Scientist: The target is a nematode BPM/SPOP BACK domain-containing protein: MCEQALCLNLTNENACETLILADLHSAEQLKHQAIDYINVHANEIMESDGWGCLVRDHPPLLAEVFRALATQQTPPIIMSHPPRKRLKHL

The starting nanobody, numbered sequentially along its chain, is: QVQLQESGGGLVQAGGSLRLSCAASGSINGMYFETWYRQAPGKQREWVATMSRGGVMLYASSVEGRFTLSRDNAKNTVYLQMNSLKPEDTAVYYCNLKLRRGDYWGQGTQVTVSS

Co-folded model of the target and the binder:
């Protein structure tokens, strides 16, 4: 049950807006959620208008998104294909 | 060019409700945030609530659960529903529109909550 007035559902369409909004108002928990979402869905989100806004108008926030990805403790994002040389022993 | 027109302020008893309106005129392209601020006498202006173009909403902790943002896209108007009002909510409330190229401000509307 959400007892707060704000019930936020992150989507590919709103994730960058949400990051900018959370940073503007120092909502750190929401900010980290938005960064995580962006990094999980980066391929789709890089096509969004909100991504363009981050790149043009919020370079320090974009750096935070990249830093989170580069230092993450979770598995890397999904590769488009596996390395082929390691599969030839079949 | 964008102009903001605020309305809905007034005098109300503690525990009462008011709805503020911020009507925007002009064309708005790209990402924007519609924000409410308030300023009580002798205090710094403080953030109250913000709505993004995409409908993301965020509230200051002092008003969360009591104040609710909503929007009527046909009228290009954002509303701040203020419930369970307290004397400490007494302030001039300002509507603000944050754009890539700068901010626009309304004139302010007085809200007075009596004991």

Colleague: Every structure and outcome here is a computed prediction, with no binding measurements behind it.

Scientist: The first round pairs F33Y in CDR1 with L58V in CDR2. What do the old residues touch?

Colleague: The starting design has no reliable placement on the target, so we cannot say. Predicted affinity decreases with this pair. The variant is equally unplaced, leaving no contacts to explain why, and the start remains the parent.

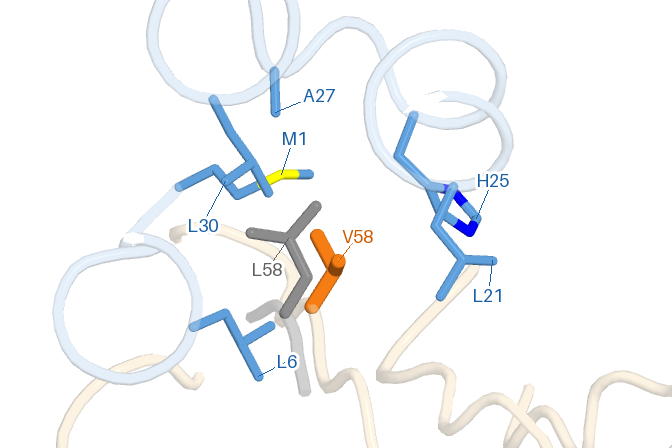
L58V near target Leu6, Leu21 and His25, with the old side chain gray, the new one orange and target residues blue. Here and below, any dashes link polar atoms that lie close in one sampled model; only those that persist from model to model count as bonds in the text.

Scientist: What about Y59G in CDR2 and R100F in CDR3, again with no known contacts?

Colleague: Predicted affinity increases, and this becomes the parent. The nanobody now settles into a defined position: Gly59 makes a backbone-to-backbone hydrogen bond with target Gln4, and Phe100 rests against target Asp57. Removing the tyrosine may let the backbones approach, but either substitution could be responsible.

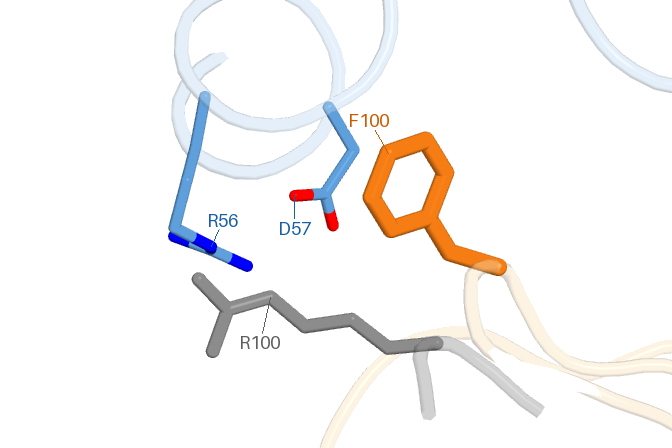
R100F beside target Arg56 and Asp57.

Scientist: Next come M31N and G54Y. In CDR1, Met31 lies against target Glu17, Ile20 and Cys53, while in CDR2 the backbone of Gly54 hydrogen-bonds to Glu17.

Colleague: Together they are predicted to be very harmful, and the binding mode becomes uncertain. Asparagine may be too short and polar to replace methionine, or tyrosine may crowd a close backbone approach.

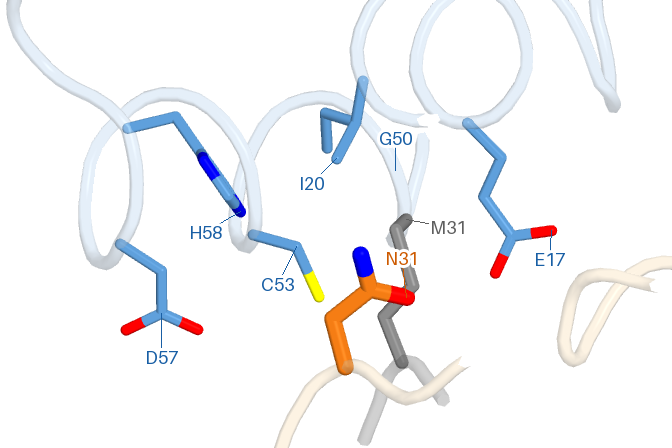
M31N with target Glu17, Ile20 and Cys53.

Scientist: How about M31G, L58V, K98L and F100K? Besides the Met31 and Phe100 contacts, Leu58 meets target Glu3, Leu6, Leu21 and His25, and Lys98 in CDR3 meets target Leu24.

Colleague: Predicted affinity decreases sharply, with no dependable complex. Shrinking residues 31 and 58 plausibly removes hydrophobic packing, though the blame cannot be divided among these substitutions.

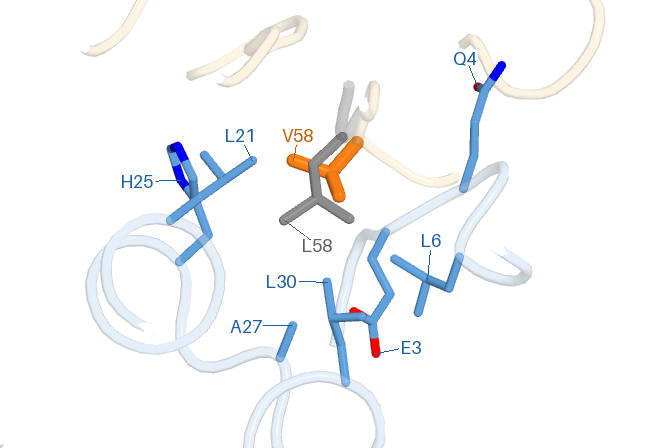
L58V, with the variant laid onto the parent's pose, near target Glu3, Leu6, Leu21 and His25.

Scientist: Take V56P with F100Y. In CDR2, Val56 touches target Leu8, Asn14 and Leu21, and Phe100 still touches Asp57.

Colleague: That pair is predicted to be harmful, and its placement is unclear. Proline restricts the backbone and removes an amide hydrogen, which might distort CDR2. The added tyrosine hydroxyl could also matter.

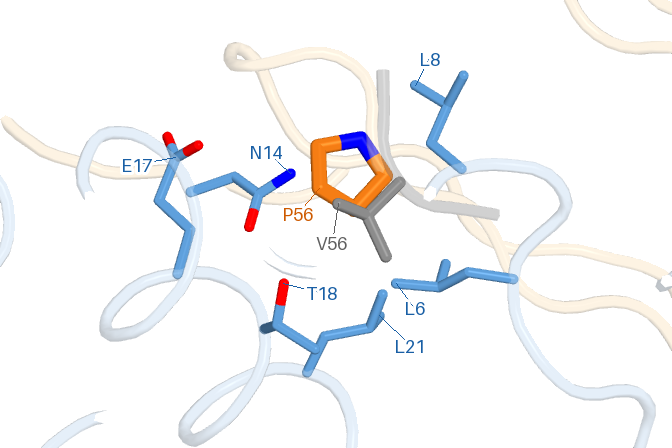
V56P among target Leu8, Asn14 and Leu21.

Scientist: What if M31N comes with F33M? Both old CDR1 residues contact target Ile20, and Phe33 also reaches target Leu21.

Colleague: A large decrease in predicted affinity follows, and the docking is no longer trustworthy. Flexible methionine may cover those nonpolar helix residues less well than a flat ring, but M31N could account for the loss too.

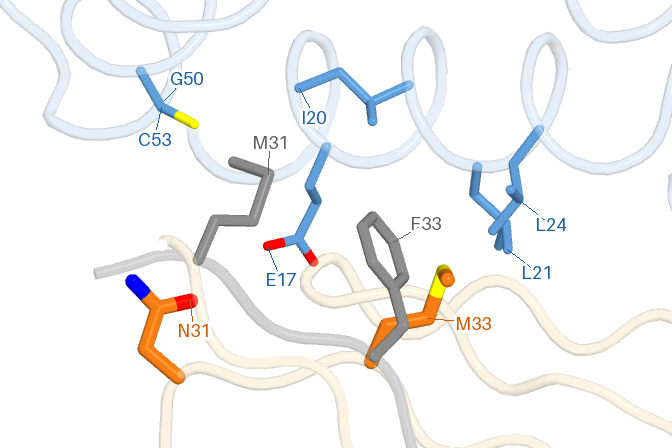
F33M and M31N, laid onto the parent's pose, near target Glu17, Ile20, Leu21 and Leu24.

Scientist: And M31F alone, replacing the methionine against target Glu17, Ile20 and Cys53?

Colleague: It is predicted to be very harmful, leaving no settled arrangement. Here the effect belongs to position 31. Phenylalanine is hydrophobic too, so I infer that the site needs methionine's slim, flexible shape as well as its nonpolar character.

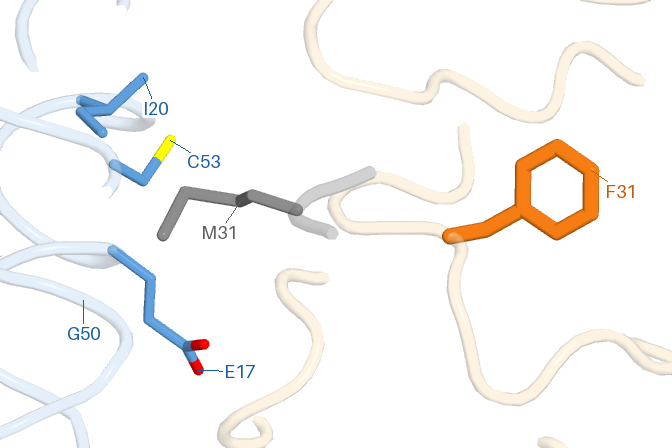
M31F, laid onto the parent's pose, near target Glu17, Ile20 and Cys53.

Scientist: Then M31I with V56I. That changes the same methionine, plus the valine against target Leu8, Asn14 and Leu21.

Colleague: Again predicted affinity decreases steeply, and no convincing complex forms. Isoleucine branches close to the backbone and may fit poorly where methionine threads in. This round cannot tell us what V56I does by itself.

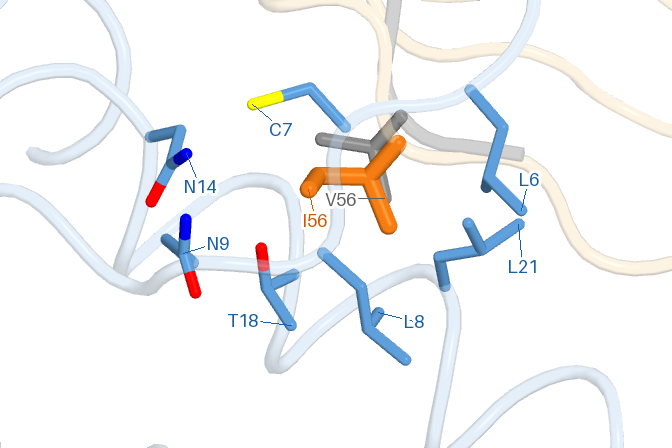
V56I near target Leu8, Asn14 and Leu21.

Scientist: Consider L58V with F100V, shrinking the leucine on target Glu3, Leu6, Leu21 and His25 and the ring on Asp57.

Colleague: The combination is predicted to be harmful, with an unresolved interface. Every variant carrying Val58 has fared worse, which suggests valine is too short for that patch, although it has never appeared alone.

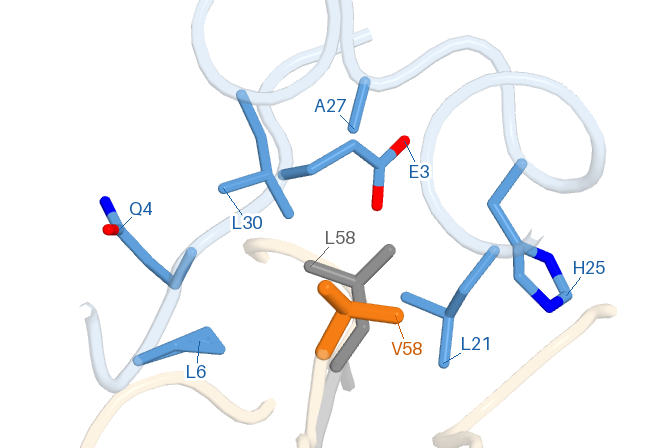
L58V near target Glu3, Leu6, Leu21 and His25.

Scientist: Suppose leucine and phenylalanine trade places, as F33L and L58F. Both old side chains touch target Leu21, with Phe33 also on Ile20 and Leu58 also on Leu6 and His25.

Colleague: Predicted affinity decreases greatly, and the nanobody loses its defined position. The overall composition is unchanged, so shape probably matters: the ring may crowd position 58, or leucine may underfill position 33.

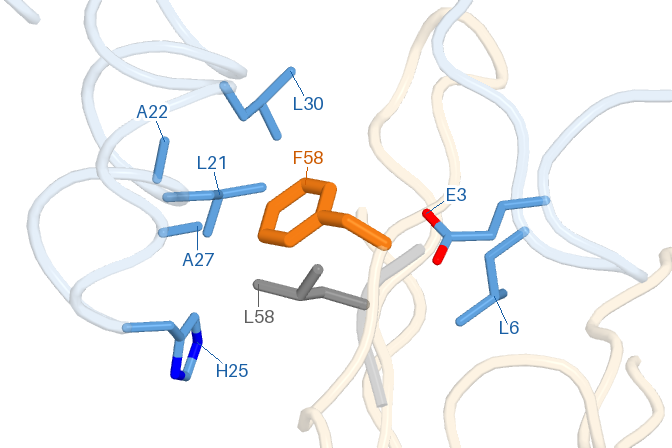
L58F among target Leu6, Leu21 and His25.

Scientist: What happens with T50A and V56L in CDR2? Thr50 sits against target Leu21 and His25 and hydrogen-bonds to the histidine. Val56 borders Leu21 as well.

Colleague: They are predicted to be strongly harmful, with no credible docking. Alanine lacks threonine's hydroxyl, so losing that hydrogen bond is a likely cost. Leucine's different branching might add to it.

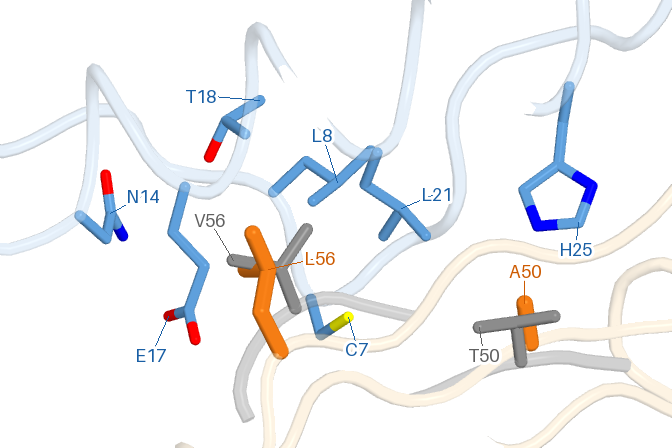
V56L and T50A near target Asn14, Leu21 and His25.

Scientist: Now F100G alone, which removes the ring lying on target Asp57.

Colleague: Predicted affinity increases, giving a new parent. Gly100 only grazes Asp57. Elsewhere, Phe33 gains contact with target Glu17, while Met31 loses Ile20 and Leu58 loses His25. A nonpolar ring is an indifferent partner for a carboxylate, and glycine may let CDR3 relax, though the contacts alone do not explain the gain.

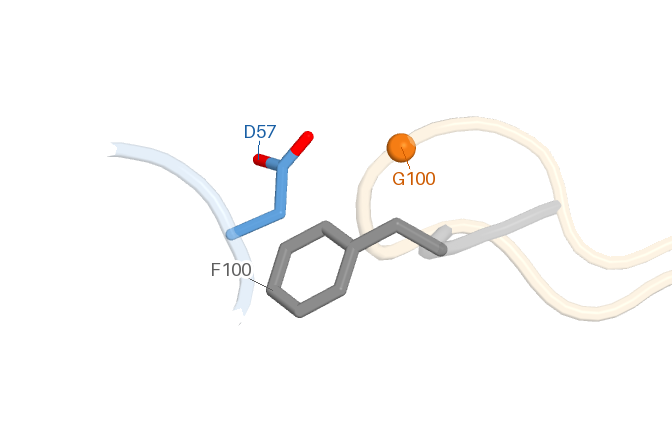
F100G beside target Asp57.

Scientist: What about R53Y with V56I in CDR2? In this parent, Arg53 just brushes target Glu17, and Val56 touches target Asn14, Glu17, Thr18 and Leu21.

Colleague: This pair is predicted to be helpful and is carried forward. Tyr53 lies against Glu17, and Ile56 keeps Asn14, Glu17 and Leu21 but not Thr18. Met31 trades Glu17 for target Asp49. The tyrosine ring may cover the glutamate's carbon stem better than arginine does, though credit stays with the pair. Since Ile56 is tolerated here, M31I looks the likelier culprit earlier.

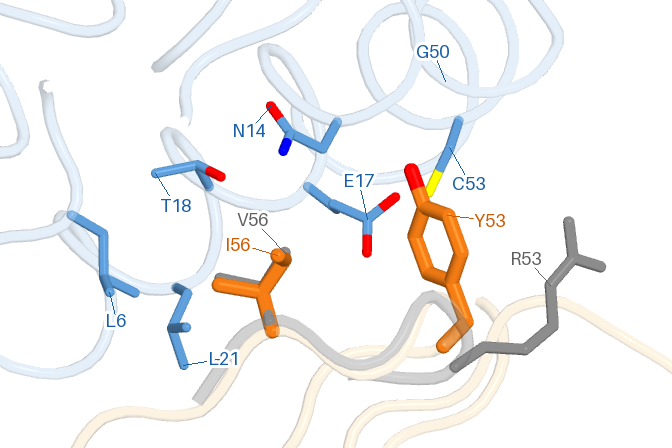
V56I and R53Y near target Asn14, Glu17 and Leu21.

Scientist: And K98L alone, where the lysine rests on target Leu24?

Colleague: It is predicted to be harmless, with essentially no change, so the parent stays. Leu98 also touches Leu24. Presumably lysine's carbon chain already supplies the nonpolar contact, and its charge adds little.

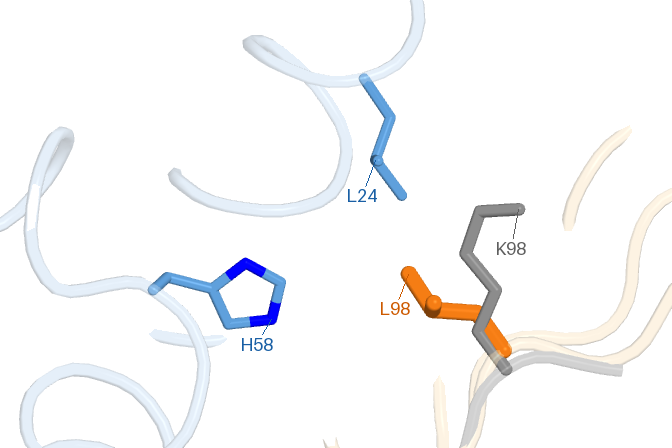
K98L with target Leu24 and His58.

Scientist: Next are T35A in CDR1 and G59D in CDR2. Thr35 only skims target His25, and Gly59 now only skims target Cys2, Glu3 and Gln4.

Colleague: An increase in predicted affinity makes this the parent. Neither Ala35 nor Asp59 holds a lasting contact with the target, so the contacts leave the improvement unexplained.

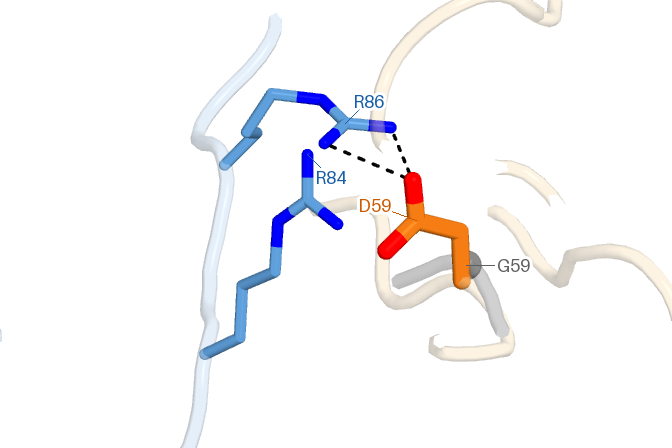
G59D, with the old binder laid onto the new pose, and target Arg84 and Arg86.

Scientist: How do Y53G, G54D, G55R and I56E fare? Tyr53 touches target Glu17 and Cys53 and hydrogen-bonds to the Glu17 backbone. Gly54 bonds to Glu17 too, Gly55 brushes it, and Ile56 contacts Asn14, Glu17 and Leu21.

Colleague: That set is predicted to be severely harmful, and the pose dissolves into uncertainty. It removes a ring and a hydrophobic side chain, replaces flexible glycines and puts acidic groups beside Glu17. Any of those could contribute.

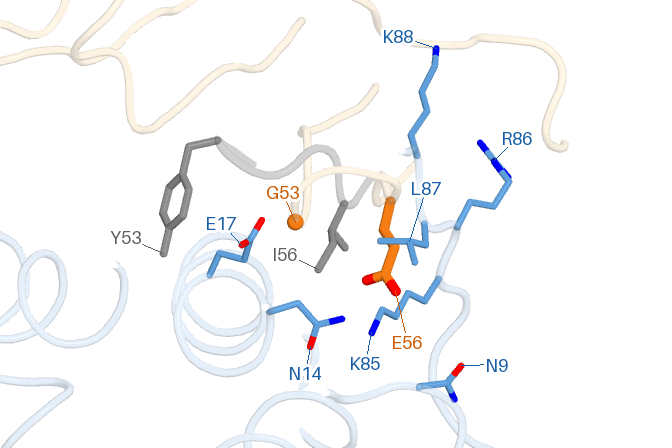
I56E and Y53G, laid onto the parent's pose, with target residues including Asn14 and Glu17.

Scientist: Then there is E34Q in CDR1, with K98L, G102R and D103N in CDR3. Among the old residues, only Lys98 has a persistent contact, with target Leu24.

Colleague: Predicted affinity increases, and all are kept. Leu98 stays on Leu24, and the others still make no stable contact. Nearby, Arg101 now meets target Asp57. In CDR2, Met57 gains a backbone-to-backbone hydrogen bond with target Met1 and Leu58 picks up Glu3, while Tyr53 loses its bond to the Glu17 backbone. K98L alone changes little, so the other substitutions probably matter, perhaps by making the binder more positive toward a site with several acidic residues.

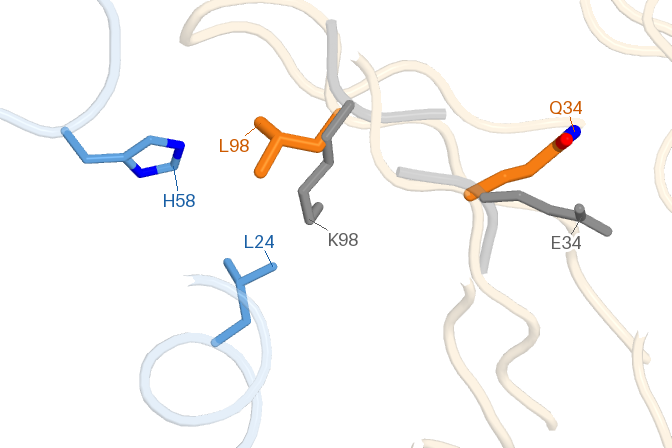
K98L and E34Q, with target Leu24 and His58.

Scientist: Which design is best overall?

Colleague: That last variant, with a confidently modelled interface and far higher predicted affinity than the start: QVQLQESGGGLVQAGGSLRLSCAASGSINGMYFQAWYRQAPGKQREWVATMSYGGIMLDASSVEGRFTLSRDNAKNTVYLQMNSLKPEDTAVYYCNLLLGRRNYWGQGTQVTVSS

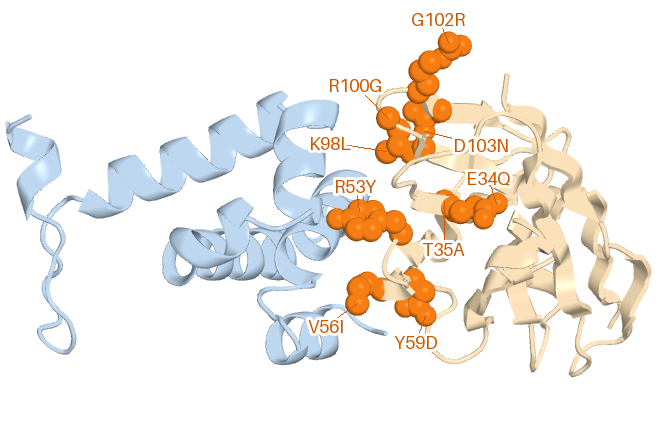
The whole final complex, with the target pale blue, the binder pale orange and side chains that differ from the start as orange spheres.

Scientist: So what does this target want from a binder?

Colleague: The predictions favor closely fitted nonpolar side chains over the target's helical Leu6, Ile20, Leu21 and Leu24. On the binder, that means aromatic Phe33, isoleucine at 56, leucine at 58, and leucine or lysine's carbon chain at 98. Position 31 favors flexible methionine, which ends up against target Asp49 and Cys53.

Hydrogen bonds surround that patch. Target His25 pairs with Thr50 and framework Trp47, and target Glu17 with Ser52 and the Gly54 backbone, with Tyr53 alongside. At the edges, binder Met57 bonds to target Met1 through its backbone, while Arg101 bonds to the backbone of target Arg56 and lies against Asp57 and Pro59.

The predictions favor glycine over phenylalanine at 100 and disfavor a ring at 31. With less certainty, because these come only in combinations, they also argue against other replacements of Met31, changing Phe33, resizing Leu58, removing the Thr50 hydroxyl, putting proline at 56, or filling the CDR2 tip with charges near Glu17.